# Side-chain swaps in a minibinder against a Pseudorhodoferax adhesin-like protein

A phenylalanine, set in a loop beside a run of strands, marked the site on the target, a surface-adhesin protein E-like domain-containing protein from Pseudorhodoferax. The binder was an 81-residue helical miniprotein. All complexes and binding outcomes were computed, not measured.

Target sequence: MKLHAWAWGAVLSVAQATTTPWLTVAGDPADPLADTIQVNPLFVLKDGPRRTMEVRVSRSEERTSTDGIRFRSFHGLVAFDCEARVARFVSSQFYSAPLWRGPGTQMDYPLTVWRPVEFRGFQPNPRDRVVQAACSP

Starting binder: SFQEIFKKVLQKFKEYRKKFKGNPKKKQLALKFYRKIIQFARKALEKVEKDPSLADKELKKFLEEVDKEFEELKKKVEKLK

The predicted pose of the binder on its target:
Amino acid sequence: MKLHAWAWGAVLSVAQATTTPWLTVAGDPADPLADTIQVNPLFVLKDGPRRTMEVRVSRSEERTSTDGIRFRSFHGLVAFDCEARVARFVSSQFYSAPLWRGPGTQMDYPLTVWRPVEFRGFQPNPRDRVVQAACSP
Amino acid sequence: SFQEIFKKVLQKFKEYRKKFKGNPKKKQLALKFYRKIIQFARKALEKVEKDPSLADKELKKFLEEVDKEFEELKKKVEKLK
Repeated sequence: MKLHAWAWGAVLSVAQATTTPWLTVAGDPADPLADTIQVNPLFVLKDGPRRTMEVRVSRSEERTSTDGIRFRSFHGLVAFDCEARVARFVSSQFYSAPLWRGPGTQMDYPLTVWRPVEFRGFQPNPRDRVVQAACSP
Repeated sequence: SFQEIFKKVLQKFKEYRKKFKGNPKKKQLALKFYRKIIQFARKALEKVEKDPSLADKELKKFLEEVDKEFEELKKKVEKLK
């Protein structure tokens, strides 16, 4: 069964504009020198106690990932376990520029490889707010 | 709305994914598919925000991109045990 077959019968001719809703948890997305974290809770994949949500981070200075990638910002897909209240990266696109600009380097993380989401260097640390955003009913 | 269509796409995807229980390789492929679907949706919504008259065009493009990626997912899943 193809996805598009049912969707064509439901196509709407409505010019309803919606902004892509990045929720700012920390920082300032207009300031490339700010340490900024944003999440997208409107496109959360829910699966029982598990959630998959986008998280993106822009840093005030260059950082190096666990994989040795030098970056100023990244846009990741994060898997949450809402019972254990832990989070891990599923994939990430790393940018050498702040605010997710320019070409990126894609990394995919096997589900068997632990890449925790910890937000080191943020004060206050927004981890609980990010988990709450993903785990809200 | 676009969000309602996106939710319907996700519902069909979740029904398909039920066949993957216990298979981490298939689950990983599913998450890559989901990442791409979000990217397609974001591109469409950003264009419609700037020009609402493009809504039907961008919805059609989104559904075509989703269908293409779903066929690729099925092919990759069929190659796994």

Each round altered the baseline, meaning the best design up to that point. Swaps always refer to binder residues.

## E71Q

The binder bearing E71Q was predicted to engage the target about as tightly as the baseline did. Neither glutamate nor glutamine held a steady target contact from this helix 3 position, which may be why removing the charge mattered little. The swap was not kept.

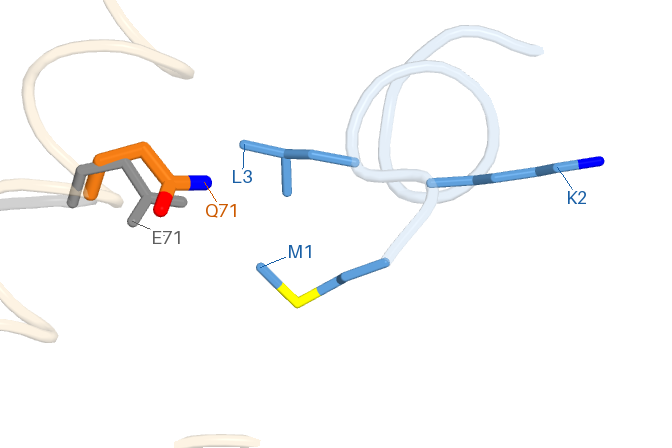
E71Q near target M1, K2 and L3, with the old side chain gray, the new one orange and target residues blue. In every panel, a dashed line is a polar contact in that particular model; a bond that most other predictions lack is treated as absent in the text.

## Y34L

For Y34L, the computed result was parity with the baseline. On helix 2, the tyrosine had hydrogen-bonded to the backbone of target F43 and L45 and rested against target L45, T52 and L77. Leucine retained the packing against L45 and T52 only, suggesting that the hydrogen bonds added little net benefit. Tyrosine stayed.

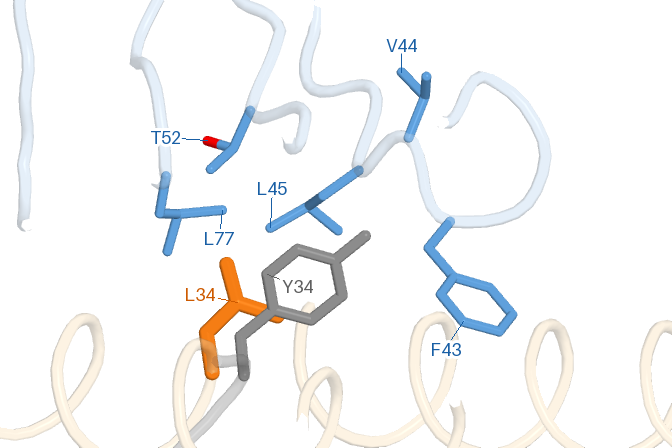
Y34L with target F43, V44, L45, T52 and L77.

## A55E

With A55E, the modelled binder performed like the baseline. The helix 3 alanine had touched target A15, whereas glutamate found no lasting partner. The pose shifted and binder E49 met target T18, perhaps offsetting the loss. The swap was set aside.

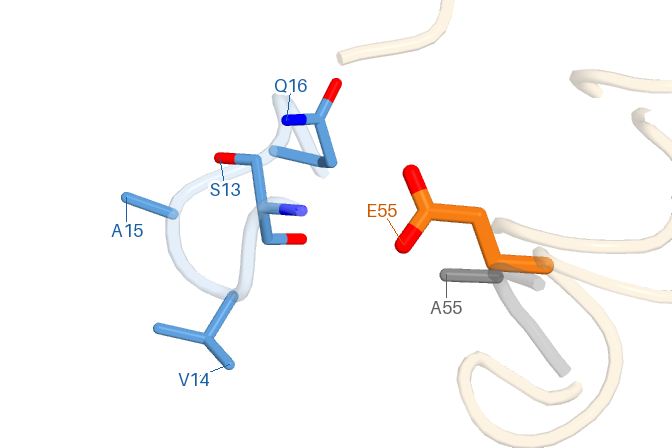
A55E beside target S13, V14, A15 and Q16.

## E49N

E49N produced tighter predicted binding than the baseline. Glutamate on helix 2 had simply leaned on target T19, while asparagine lay against both T18 and T19 and hydrogen-bonded to their backbone. A short, neutral amide can donate as well as accept hydrogen bonds, which probably suited this stretch of main chain. E49N was carried forward.

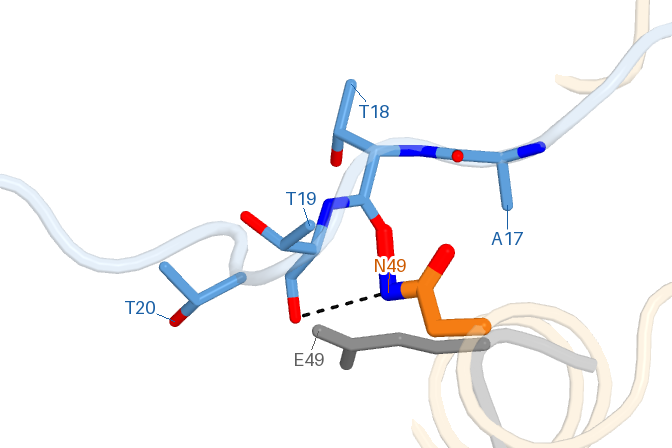
E49N with target A17, T18, T19 and T20.

## F2I

The F2I swap was neutral for predicted binding. The helix 1 phenylalanine had only grazed target A15, and isoleucine made no stable contact. The pose moved, trading contacts with target W6 and A17 for others with T112 and T52. The baseline was unchanged.

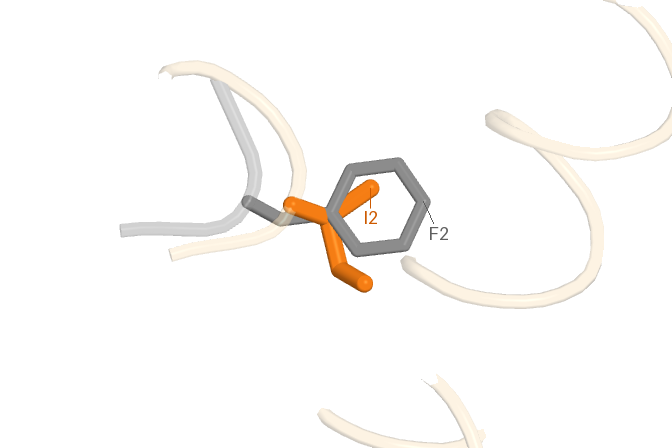
F2I, with no target residue close enough to be drawn.

## K12W

The binder bearing K12W was predicted to engage the target less tightly than the baseline did. Lysine on helix 1 had lain along target W6. Tryptophan met target L3 instead, and binder V9 also lost W6, although binder L63 reached target W8. The bulky ring may have disturbed how the target's N-terminal segment settled against the binder. Lysine was retained.

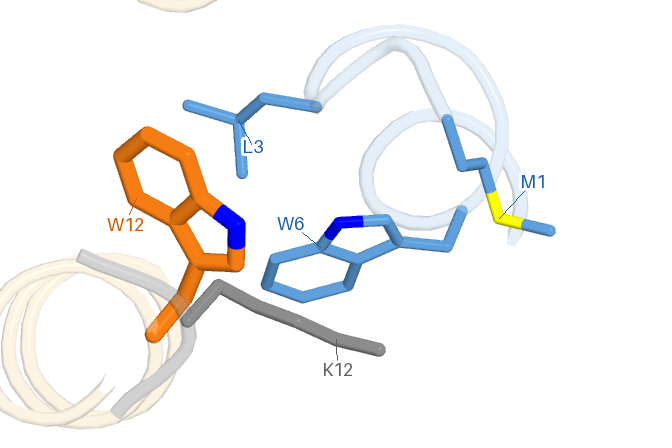
K12W with target M1, L3 and W6.

## Y34F

For Y34F, the computed result was a gain over the baseline. Phenylalanine gave up the hydrogen bonds to the backbone of target F43 and L45 but preserved the packing against target L45, T52 and L77. Binder L45 also gained target P21, while contacts with target W6 and A7 lapsed. Since leucine had merely matched tyrosine, this largely nonpolar patch seemed to prefer a full ring with no hydroxyl to bury. Y34F joined the baseline.

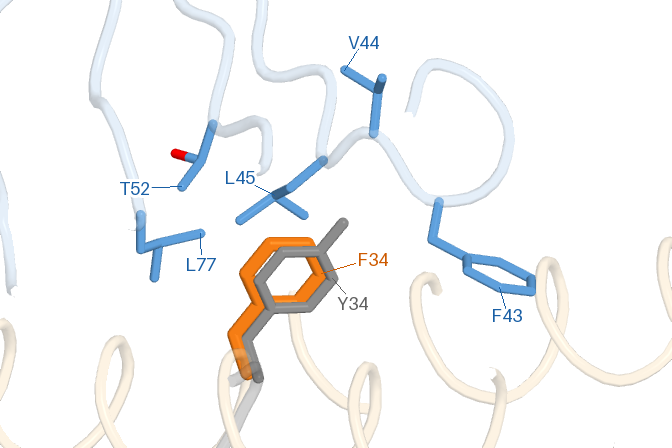
Y34F with target F43, V44, L45, T52 and L77.

## K50Q

With K50Q, the modelled binder performed much like the baseline. Neither side chain engaged the target steadily from this helix 2 position, and a lost contact between binder K27 and target L111 carried no evident cost. The swap was dropped.

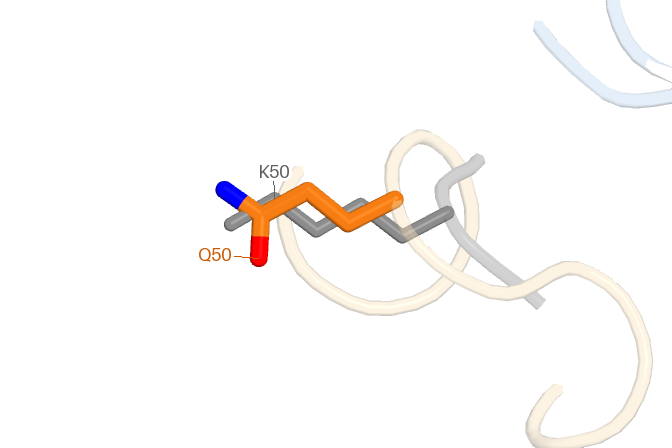
K50Q, with no target residue within drawing distance.

## L10N/F70V

L10N/F70V produced tighter predicted binding than the baseline. On helix 1, leucine had touched target L45. Asparagine kept that contact, reached target K46 and hydrogen-bonded to its backbone. Position 70 on helix 3 had no steady contact before or after.

In the shifted pose, binder F6 gained target L45, and binder F13 gained target K46 and D47. Binder K14 lost target L45 and its own bond to the K46 backbone, and binder F34 lost target T52. An amide pairing with the target strand was a plausible cause of the gain, but neither swap was tested alone. Both were carried forward.

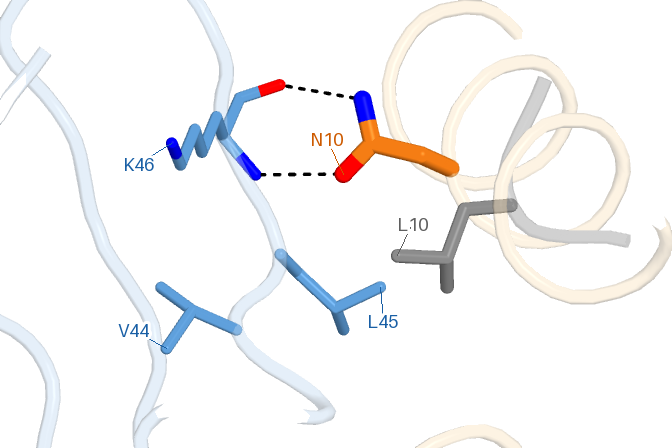
L10N with target V44, L45 and K46.

## I38A

The I38A swap severely hurt predicted binding. Isoleucine on helix 2 had sat against target L45 and E54, and with alanine the binder could not be placed reliably. A methyl group was probably too small to fill the space over these strand residues. Isoleucine stayed.

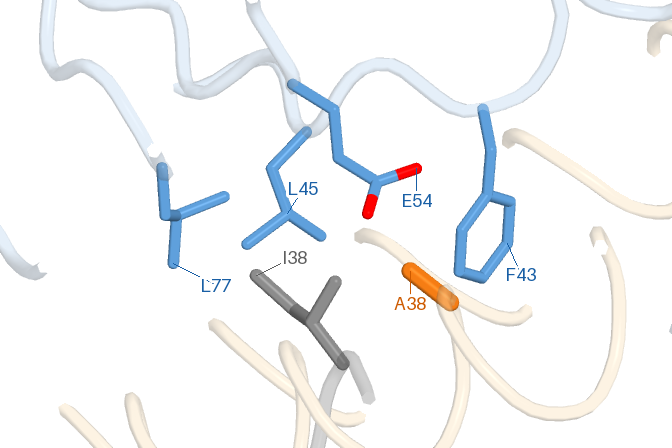
I38A with target F43, L45, E54 and L77.

## Y16V

The binder bearing Y16V was predicted to hold the target less tightly than the baseline did. Neither residue made a persistent target contact from helix 1, so the contacts did not explain the loss. Valine's weak preference for helices may have contributed. The swap was rejected.

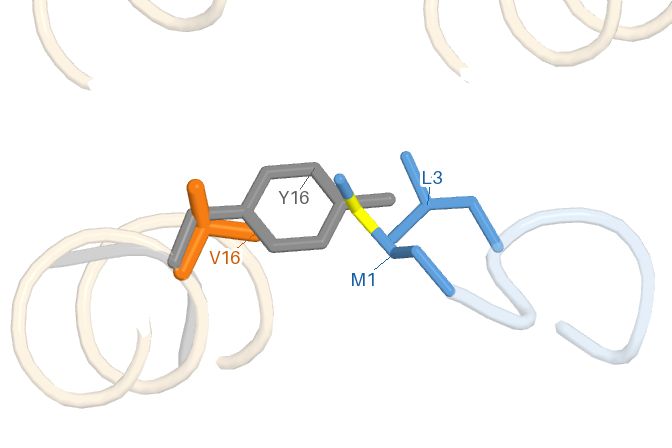
Y16V near target M1 and L3, with the old binder laid onto the new pose.

## F13V

For F13V, the computed result was a large loss relative to the baseline. The helix 1 ring had spanned target L45, K46 and D47, whereas valine reached only L45. The pose shifted, and despite some new contacts, binder F6 and I38 lost target L45 and binder R42 lost target F43. The ring's reach appeared to help seat both helices, and F13 was retained.

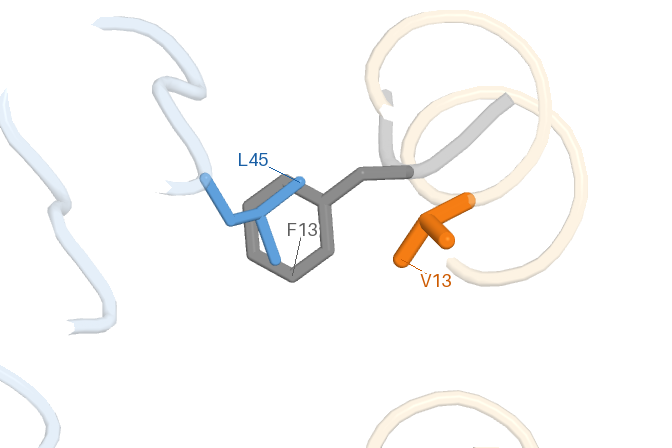
F13V and target L45, with the old binder laid onto the new pose.

## V9S/I38A

With V9S/I38A, the modelled binder fell far short of the baseline. Binder V9 on helix 1 had only brushed target L45, while binder I38 had pressed against target L45 and E54. No dependable pose emerged for the variant. Because I38A alone had done the same, the effect of serine could not be judged. Neither swap was kept.

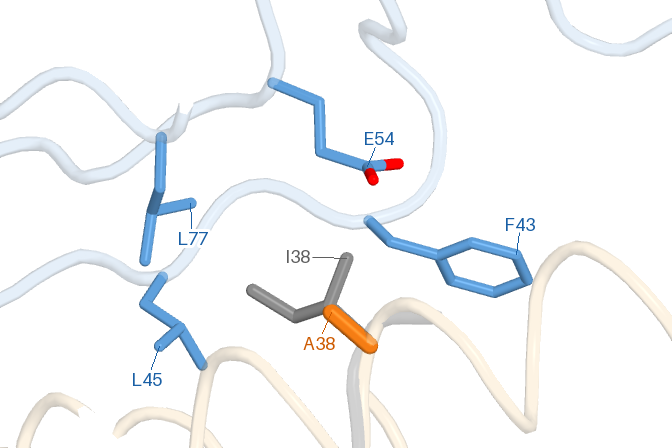
I38A with target F43, L45, E54 and L77, the variant laid onto the earlier design's pose.

## L31A

L31A produced much looser predicted binding than the baseline. Leucine on helix 2 had bridged target V90, in a strand, and L111, in a loop. Shortening it left the binder's placement uncertain, suggesting that this hydrophobic contact served as an anchor. Leucine stayed.

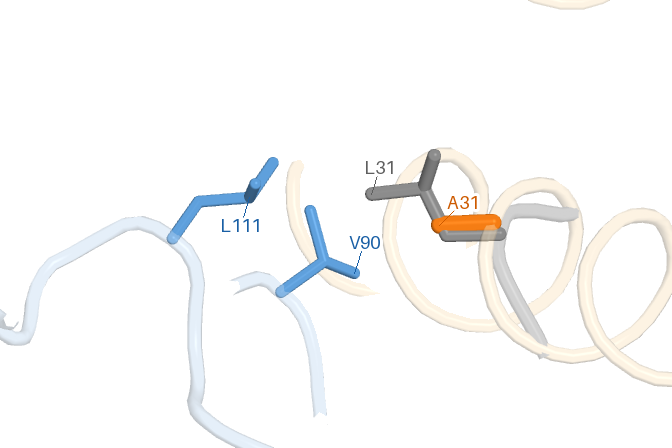
L31A with target V90 and L111, the variant laid onto the earlier design's pose.

## F34Y

The F34Y swap sharply hurt predicted binding. Both rings contacted target L45, but tyrosine did not recover its earlier backbone hydrogen bonds, and binder F13 lost target K46 and D47. In the pose adopted since L10N/F70V, the hydroxyl may have lacked both room and a partner. This agreed with the Y34F round, and phenylalanine remained.

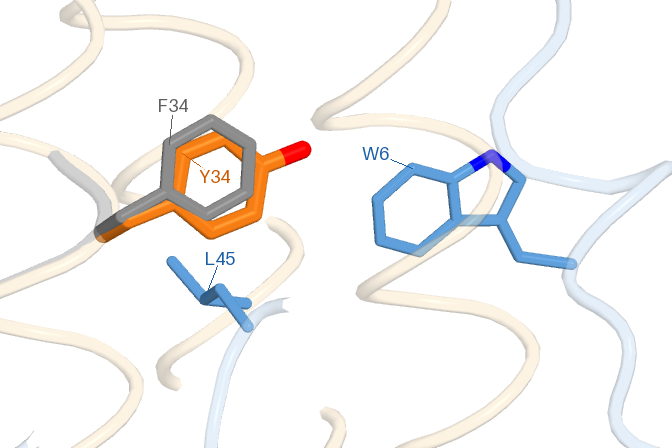
F34Y with target W6 and L45, the old binder laid onto the new pose.

## R35K/I38A

The binder bearing R35K/I38A was predicted to engage the target far less tightly than the baseline did. On helix 2, arginine had lain against target L77 and formed a salt bridge with target D108, while isoleucine had covered target L45 and E54. Lysine preserved the charge, yet the variant had no trustworthy pose. I38A was sufficient to explain that, leaving the effect of R35K unknown. Both were discarded.

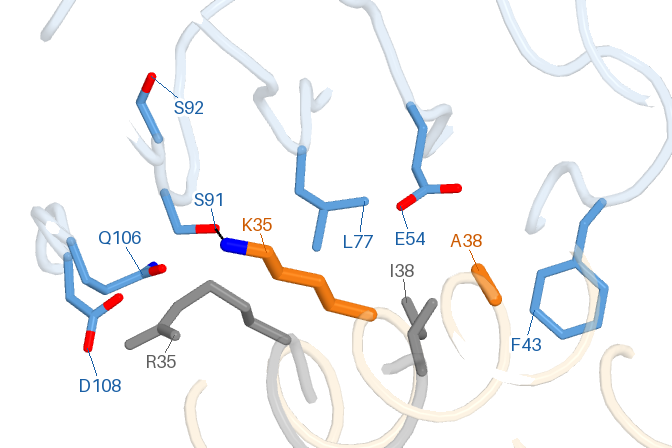
R35K/I38A with target residues including F43, E54, L77 and D108.

## Q28R

For Q28R, the computed result was a steep loss relative to the baseline. Glutamine on helix 2 had hydrogen-bonded to the backbone of target Y109 and rested on target P110. Arginine merely skimmed target R50. The binder shifted, making new contacts but losing those of F6 with target L45 and of F13 with target K46, along with the N10 hydrogen bond. The longer, positive side chain probably fitted this spot poorly, and it was not kept.

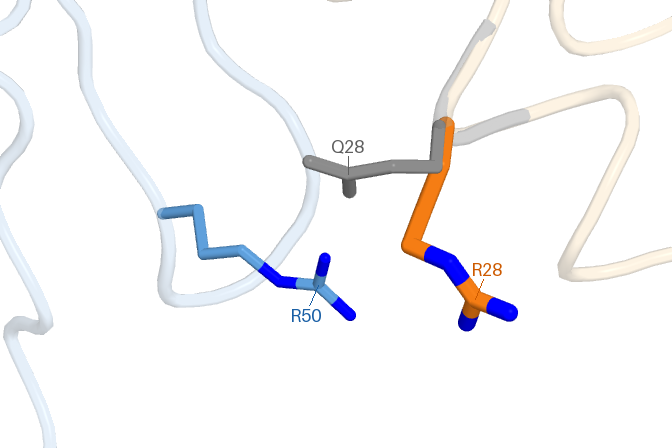
Q28R and target R50, with the old binder laid onto the new pose.

## L10N/Y34F/E49N/F70V

The best design overall carried L10N/Y34F/E49N/F70V. It was predicted to bind far better than the starting binder, and its interface was modelled with confidence.

Final binder: SFQEIFKKVNQKFKEYRKKFKGNPKKKQLALKFFRKIIQFARKALEKVNKDPSLADKELKKFLEEVDKEVEELKKKVEKLK

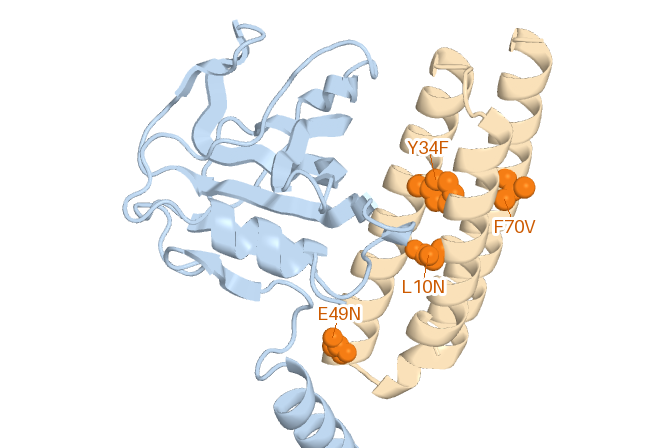
The final complex, with the target pale blue, the binder pale orange and side chains that differ from the start as orange spheres.

The predictions favored a binder that covered target F43 and L45 with nonpolar side chains from helices 1 and 2, namely binder F6, F13, F34, I38, A41 and L45. The clearest preferences were for a large ring at 13, a ring without a hydroxyl at 34, and aliphatic bulk at 38 and at 31, which faced target V90 and L111.

Neutral amides were favored beside the target backbone: glutamine at 28 and, with the caveat of its paired swap, asparagine at 10. Asparagine at 49 also helped when introduced, although its contacts were absent from the final interface. Binder R17, R35 and R42 formed salt bridges with target D47, D108 and E54, respectively, but none was tested alone.

Swaps at binder positions 2, 50, 55 and 71 made little difference. The predictions disfavored shrinking residues 13, 31 or 38, restoring the hydroxyl at 34, and placing arginine at 28, tryptophan at 12 or valine at 16.